Binder Design Against an Exposed Strand of a PqqD Family Protein

The edge of a β-strand poses a particular chemical problem. Its backbone offers hydrogen bonds to almost any strand that aligns with it, so recognition must also draw on the neighboring side chains, which here mix nonpolar surface with charged groups. The target is a PqqD family protein from Streptomycetaceae, possibly a single domain of it, and the binder is a 66-residue miniprotein. All structures and binding outcomes described here are computed from models of the two proteins together, not measured.

Target sequence: MLTVAPDVYHAGSAEGTAILDARTGRWLMLDTDASRIWQALTVRGGTEGLAEEIAIPAGLDPAAVHQQIRGFLDDLTARGLLTDPAAGPDRSRWGRGRAR

Starting binder sequence: SLKFSKKEIKELLEVGLKAYKIYKELFKLKGIKEFELVTPIYRKNGKIHLIFPKGISFSIPSDKNQ

Predicted structure:
Amino acid sequence: MLTVAPDVYHAGSAEGTAILDARTGRWLMLDTDASRIWQALTVRGGTEGLAEEIAIPAGLDPAAVHQQIRGFLDDLTARGLLTDPAAGPDRSRWGRGRAR
Amino acid sequence: SLKFSKKEIKELLEVGLKAYKIYKELFKLKGIKEFELVTPIYRKNGKIHLIFPKGISFSIPSDKNQ
Repeated sequence: MLTVAPDVYHAGSAEGTAILDARTGRWLMLDTDASRIWQALTVRGGTEGLAEEIAIPAGLDPAAVHQQIRGFLDDLTARGLLTDPAAGPDRSRWGRGRAR
Repeated sequence: SLKFSKKEIKELLEVGLKAYKIYKELFKLKGIKEFELVTPIYRKNGKIHLIFPKGISFSIPSDKNQ
């Protein structure tokens, strides 16, 4: 499950979403469409079903929309804005003491 | 790595949303799904300063116990 990375913060408005990586001073600004993907992840905990929710009313191919969503999430992960705790070798069952 | 209080993060995000609106209006960013800005963020003289491209800058109060 992808989650927002440490020290990454975000806020939304009618304009879209501003995402701040406080470690680097990098901002990513999302329009309303991209914000829908971000909100599904940050509010609903994932993008399951989102491709169909977008594609069906618009008459688009759900598989193509799914690929676009996946590509967007991969890009956010590559930027360090999202992390997948299940993919890393992080052994959180070891308890505490780990600094970033 | 800079550390910010919850109050400071809220104010930083408000600045970010203002900057986003300014950039959309100035550059008419129709159809752009996303764009990236890089700003130096630093503490000086009791304030947190942000410098956005094109000479747009902001400052917010630093936590007074900084």

In the starting model, the binder's first strand pairs with the target backbone from Gly25 to Asp31, while its first helix lies across the target's Tyr9 to Leu20 segment. A script chooses the replacements. Each variant is built on and compared with the template, the best design up to that point.

1. The first variant changes glutamate 36 to leucine in the binder's first strand, where the glutamate forms salt bridges with target Arg26 and Arg79. With leucine in place, predicted binding is about the same as for the template, which is retained. The leucine only grazes those arginines and target Trp27 and Leu28. The salt bridges appear dispensable, perhaps because exposed ion pairs gain little over interacting with water.

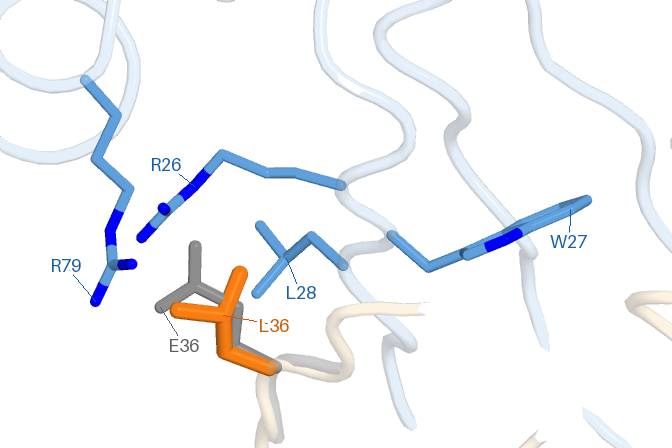
Glutamate 36 to leucine near target Arg26, Trp27, Leu28 and Arg79, with the old side chain gray, the new one orange and target residues blue. These views use one predicted model apiece and draw its polar contacts as dashes; the description keeps to bonds found in a majority of the models.

2. Isoleucine 9 to tyrosine alters a helix residue that rests against the target's Tyr9. The replacement leaves modelled binding essentially as it was, and isoleucine stays. The new ring keeps that contact and reaches target Ala22, but farther along the helix, binder Leu17 and Tyr20 lose some packing. These gains and losses may cancel.

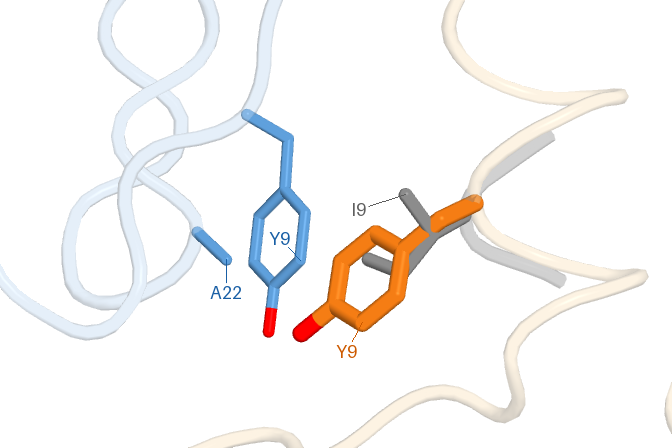
Isoleucine 9 to tyrosine, with target Tyr9 and Ala22.

3. Leucine 13 to isoleucine is combined with leucine 17 to threonine. On successive helical turns, Leu13 covers target Tyr9, His10 and Ala11, and Leu17 covers Ala11, Gly12, Ser13 and Ala18. Relative to the template, predicted binding deteriorates sharply, and the pair is discarded. No reliable complex emerges. Both new residues are β-branched, which suits a helix less well, and threonine adds polarity; either replacement could be responsible.

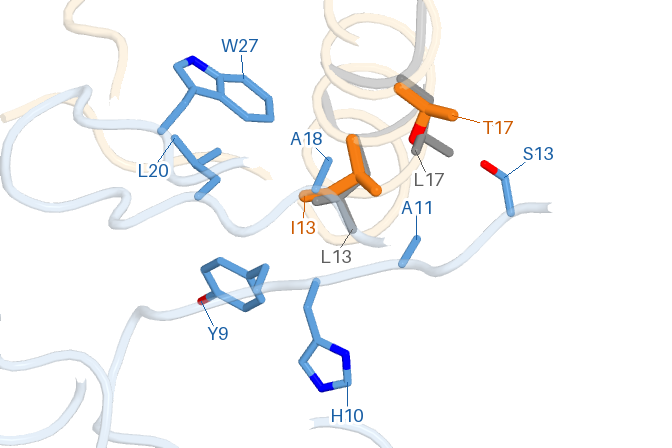
Leucine 13 to isoleucine and leucine 17 to threonine, with target residues including Tyr9, His10, Ala11, Ser13 and Ala18.

4. Phenylalanine 35 to arginine affects a strand residue that both packs against target Met29 and shares a backbone hydrogen bond with it. The likely result is a loss in affinity, so the template stands. The backbone bond survives, but the packing disappears, as does a bond from binder Thr39 to the target's Gly25 backbone. A charged side chain is probably a poor neighbor for the nonpolar methionine.

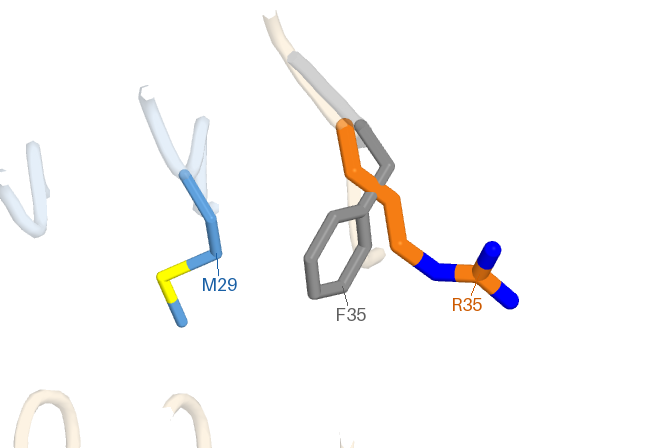
Phenylalanine 35 to arginine, with target Met29.

5. The same neighbor of target Met29 now undergoes phenylalanine 35 to leucine. Against the template, the predicted advantage in binding goes to the variant, which becomes the new template. Leucine keeps both the backbone bond and the packing, and binder Leu37 also settles onto Met29, although a little packing is lost elsewhere. Taken with the arginine result, this suggests that the position favors nonpolar character, and that a smaller side chain may let the strand seat better.

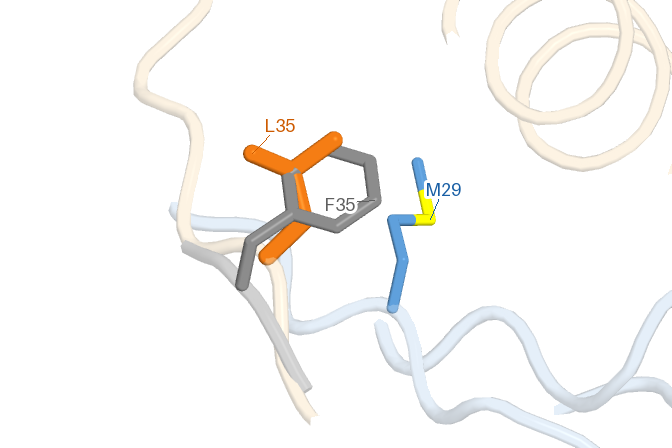
Phenylalanine 35 to leucine, with target Met29.

6. Leucine 13 to tryptophan and leucine 17 to valine alter the helix face that covers target Tyr9 through Ser13 and Ala18. With both in place, computed binding is far weaker than for the template, and neither is kept. The tryptophan packs on target Ala11 and Ser13 and hydrogen-bonds to the Ala11 backbone, while the valine merely brushes Glu15. Binder Tyr20 loses its hydrogen bond to target Asp31, and Lys24 its bond to Glu15. Pairing a bulkier residue with a shorter one appears to shift the helix.

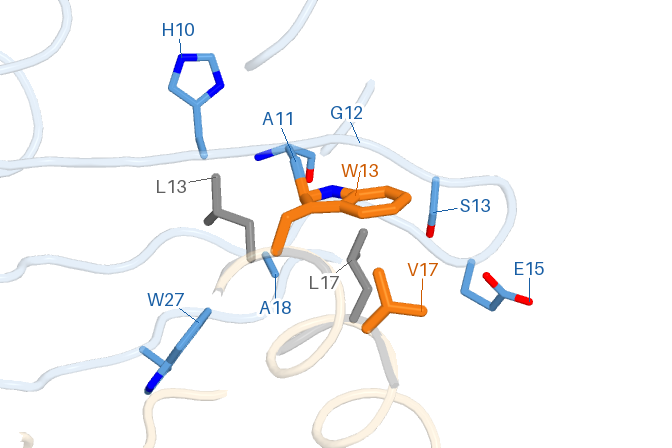
Leucine 13 to tryptophan and leucine 17 to valine, with target residues including Ala11, Ser13, Glu15 and Ala18.

7. Leucine 12 to isoleucine accompanies glutamate 34 to alanine. In the helix, Leu12 touches target Leu20; in the strand, Glu34 packs on target Phe72 and pairs with Arg79, but lies close to the like-charged Asp75. Together the replacements strengthen predicted binding, and both enter the template. Binder Ile12 and Leu13 now reach target Trp27 and Ala34 rests on Leu28, while binder Leu35 loses its packing on Met29. Relief of charge repulsion and better coverage of the tryptophan are both plausible causes, and this variant cannot separate them.

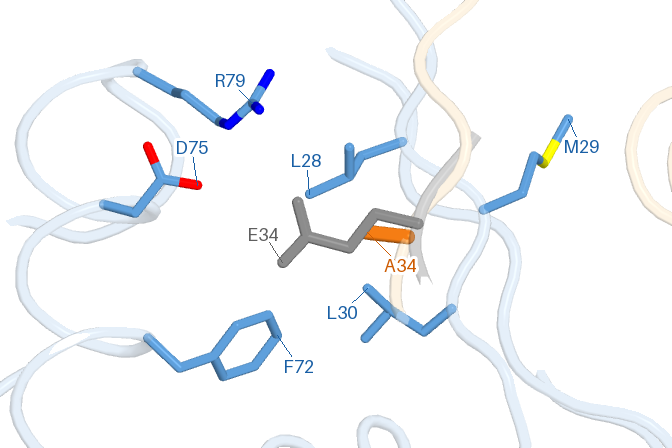
Glutamate 34 to alanine, with target residues including Leu28, Phe72, Asp75 and Arg79.

8. Leucine 13 to isoleucine is paired with glycine 16 to serine. The leucine now spans target Tyr9, His10, Ala11 and Trp27, and the glycine, a turn along the helix, lightly touches Ala18, Trp27 and Met29. Modelled binding falls far below that of the template, which is unchanged. The binder has no dependable placement. Glycine may allow a close approach that serine obstructs, but isoleucine at 13, also present in variant 3, could account for the loss by itself.

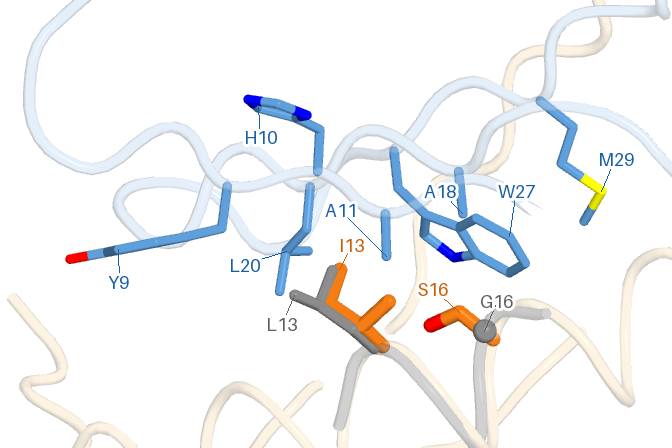
Leucine 13 to isoleucine and glycine 16 to serine, with target residues including Tyr9, Ala11, Ala18, Trp27 and Met29.

9. Threonine 39 to valine removes a hydroxyl from the binder's strand. The threonine pairs its backbone with target Gly25, and both packs against and hydrogen-bonds to Trp27. There is probably no real difference in predicted affinity, and threonine remains. Valine, nearly identical in shape, preserves the backbone bond and the packing, so the lost hydrogen bond seems to contribute little.

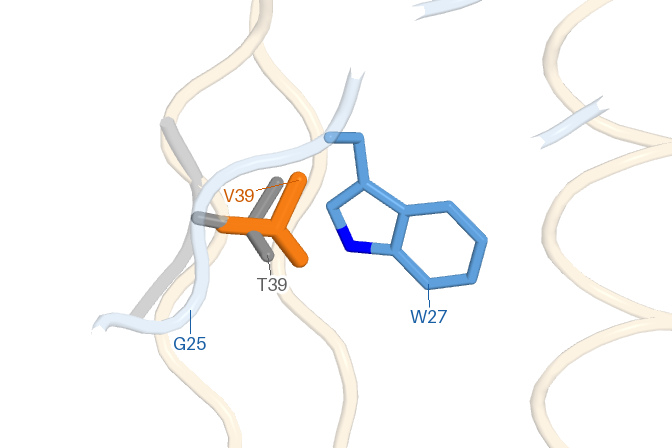
Threonine 39 to valine, with target Gly25 and Trp27.

10. Phenylalanine 52 to histidine changes a residue of the binder's third strand that lies against target Trp27. In computed binding the template holds a large advantage and is kept. The variant yields no trustworthy arrangement of the two chains. A smaller, more polar ring presumably covers the indole poorly, and it might also unsettle the binder's own fold.

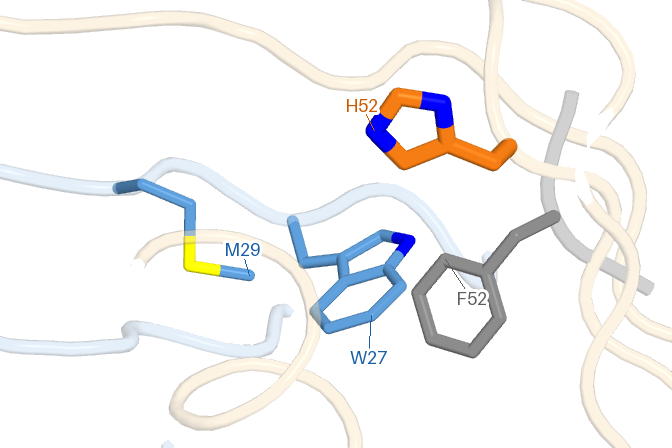
Phenylalanine 52 to histidine, with target Trp27 and Met29.

11. Leucine 13 to tyrosine and glycine 16 to glutamine enlarge helix residues facing target Tyr9 to Ala11, Ala18, Trp27 and Met29. With these in place, binding is expected to be much weaker than for the template, and they are dropped. The complex cannot be modelled with confidence. Crowding between the helix and the target is a reasonable inference, although it cannot be assigned to either position alone.

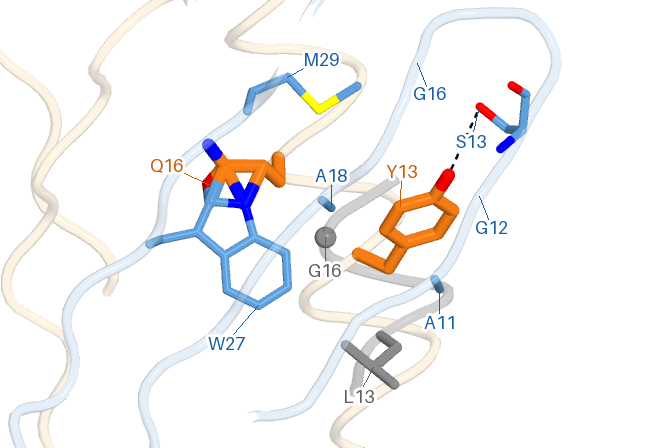
Leucine 13 to tyrosine and glycine 16 to glutamine, with target residues including Ala11, Ala18, Trp27 and Met29.

12. Leucine 37 to tyrosine concerns a strand residue that bonds to the backbone of target Trp27 and packs on Met29. The replacement reduces predicted binding, so leucine is retained. Tyrosine preserves both interactions and adds packing on Trp27, while binder Glu36 gains contact with target Leu28. The contacts do not explain the decline, and they show that touching more of the target is no guarantee of a better design.

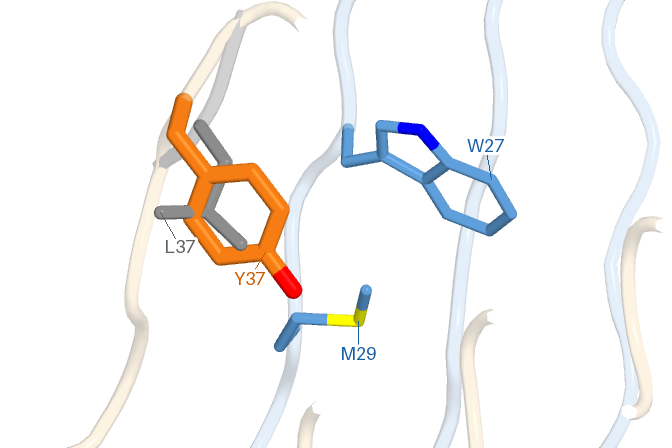
Leucine 37 to tyrosine, with target Trp27 and Met29.

13. Lysine 24 to arginine preserves the charge of a helix residue that hydrogen-bonds to the backbone of target Glu15. Relative to the template, modelled binding persists with little change, and lysine stays. Arginine packs against Glu15 in place of the hydrogen bond, suggesting that either long, basic side chain can serve at this edge of the site.

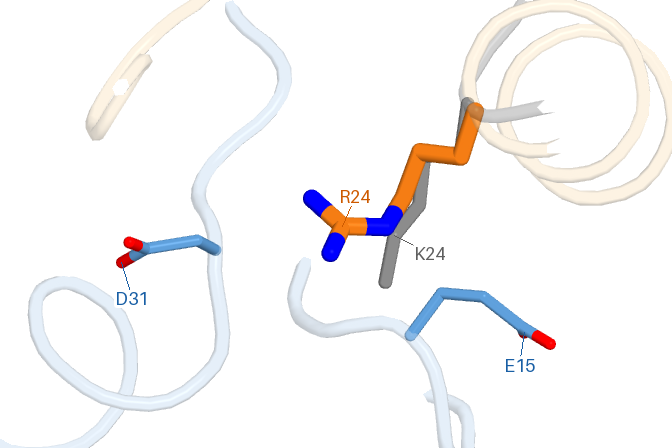
Lysine 24 to arginine, with target Glu15 and Asp31.

14. Tyrosine 20 to serine in the helix is combined with leucine 37 to arginine in the strand. Both original residues pack on target Met29; the tyrosine also touches Leu30 and hydrogen-bonds to the backbone of Leu30 and Asp31. A large loss in affinity is predicted, and the template stands. No convincing bound structure results. Serine is too short to replace the ring and arginine brings charge into a nonpolar contact, so the pair probably leaves Met29 poorly covered.

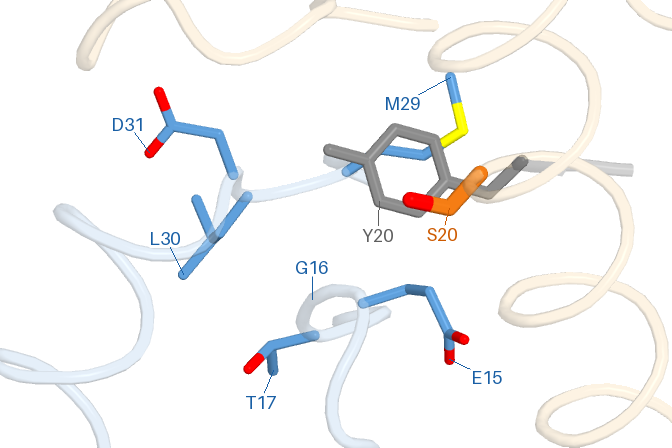
Tyrosine 20 to serine, with target residues including Met29, Leu30 and Asp31.

15. Tyrosine 20 to phenylalanine comes with alanine 34 to glycine, removing the hydroxyl directed at the target's Leu30 and Asp31 backbone and the methyl resting on Leu28. The computed comparison of binding strongly favors the template, which is kept. Phenylalanine still packs on target Met29 and Leu30, and also on Glu15 and Gly16, but cannot make the hydroxyl's bonds. Glycine makes only glancing contact, and adjacent binder Lys33 loses its backbone bond to target Asp31. The missing hydroxyl, a more flexible strand, or both may loosen this end of the interface.

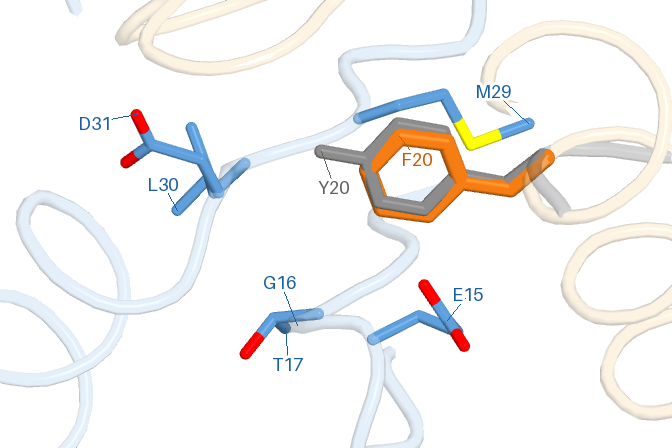
Tyrosine 20 to phenylalanine, with target residues including Glu15, Met29, Leu30 and Asp31.

16. Leucine 26 to arginine is joined by threonine 39 to serine. The helical leucine has no persistent target contact, whereas the threonine engages target Gly25 and Trp27. With both replacements in place, predicted binding is stronger than for the template, and both are carried forward. The arginine likewise makes no lasting contact, and serine keeps only the backbone bond to Gly25. The contacts do not account for the gain, which could arise within the binder and from either replacement.

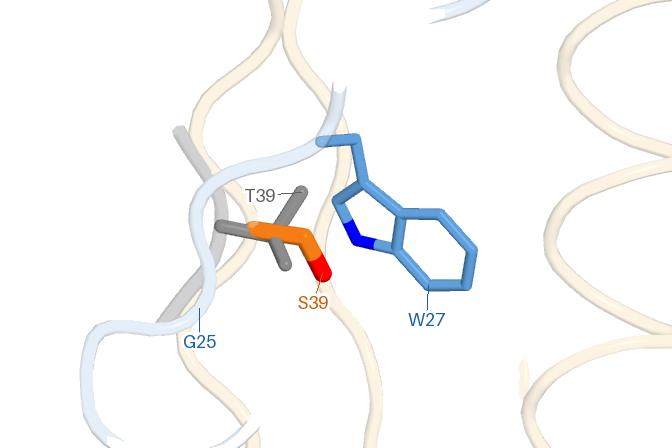
Threonine 39 to serine, with target Gly25 and Trp27.

The best design overall is variant 16, which differs from the start by leucine 12 to isoleucine, leucine 26 to arginine, glutamate 34 to alanine, phenylalanine 35 to leucine and threonine 39 to serine. Its interface is modelled with confidence, and it is predicted to bind far better than the starting design.

Final binder sequence: SLKFSKKEIKEILEVGLKAYKIYKERFKLKGIKALELVSPIYRKNGKIHLIFPKGISFSIPSDKNQ

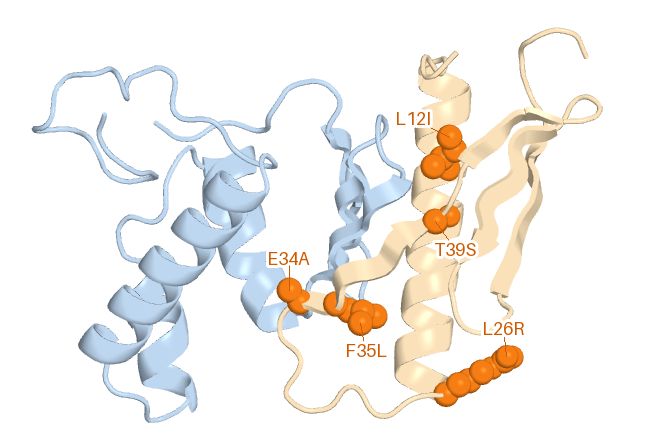
The final complex, with the target pale blue, the binder pale orange and side chains that differ from the start shown as orange spheres.

The predictions favor a binder whose positions 33, 35, 37 and 39 pair with the backbone of target Asp31, Met29, Trp27 and Gly25, with nonpolar side chains covering Trp27 and Met29. Leucine is the preferred residue among those tried at binder positions 35 and 37, and phenylalanine at 52. Along the helix, the favored arrangement keeps Leu13, Gly16 and Leu17 close against the target and lets Tyr20 reach the backbone of target Leu30 and Asp31. Ile12 on target Trp27 and an uncharged Ala34 on target Leu28 complete the surface. The evidence for Ala34 and for these helix positions comes only from paired replacements.

Binder positions 9, 24, 36 and 39 appear more tolerant, and the salt bridges to target Arg26 and Arg79 seem optional. The models argue against arginine at 35, tyrosine at 37 and histidine at 52 and, less decisively, against an acid beside target Asp75, glycine at 34, removal of the Tyr20 hydroxyl, or any reshaping of the helix face formed by positions 13, 16 and 17.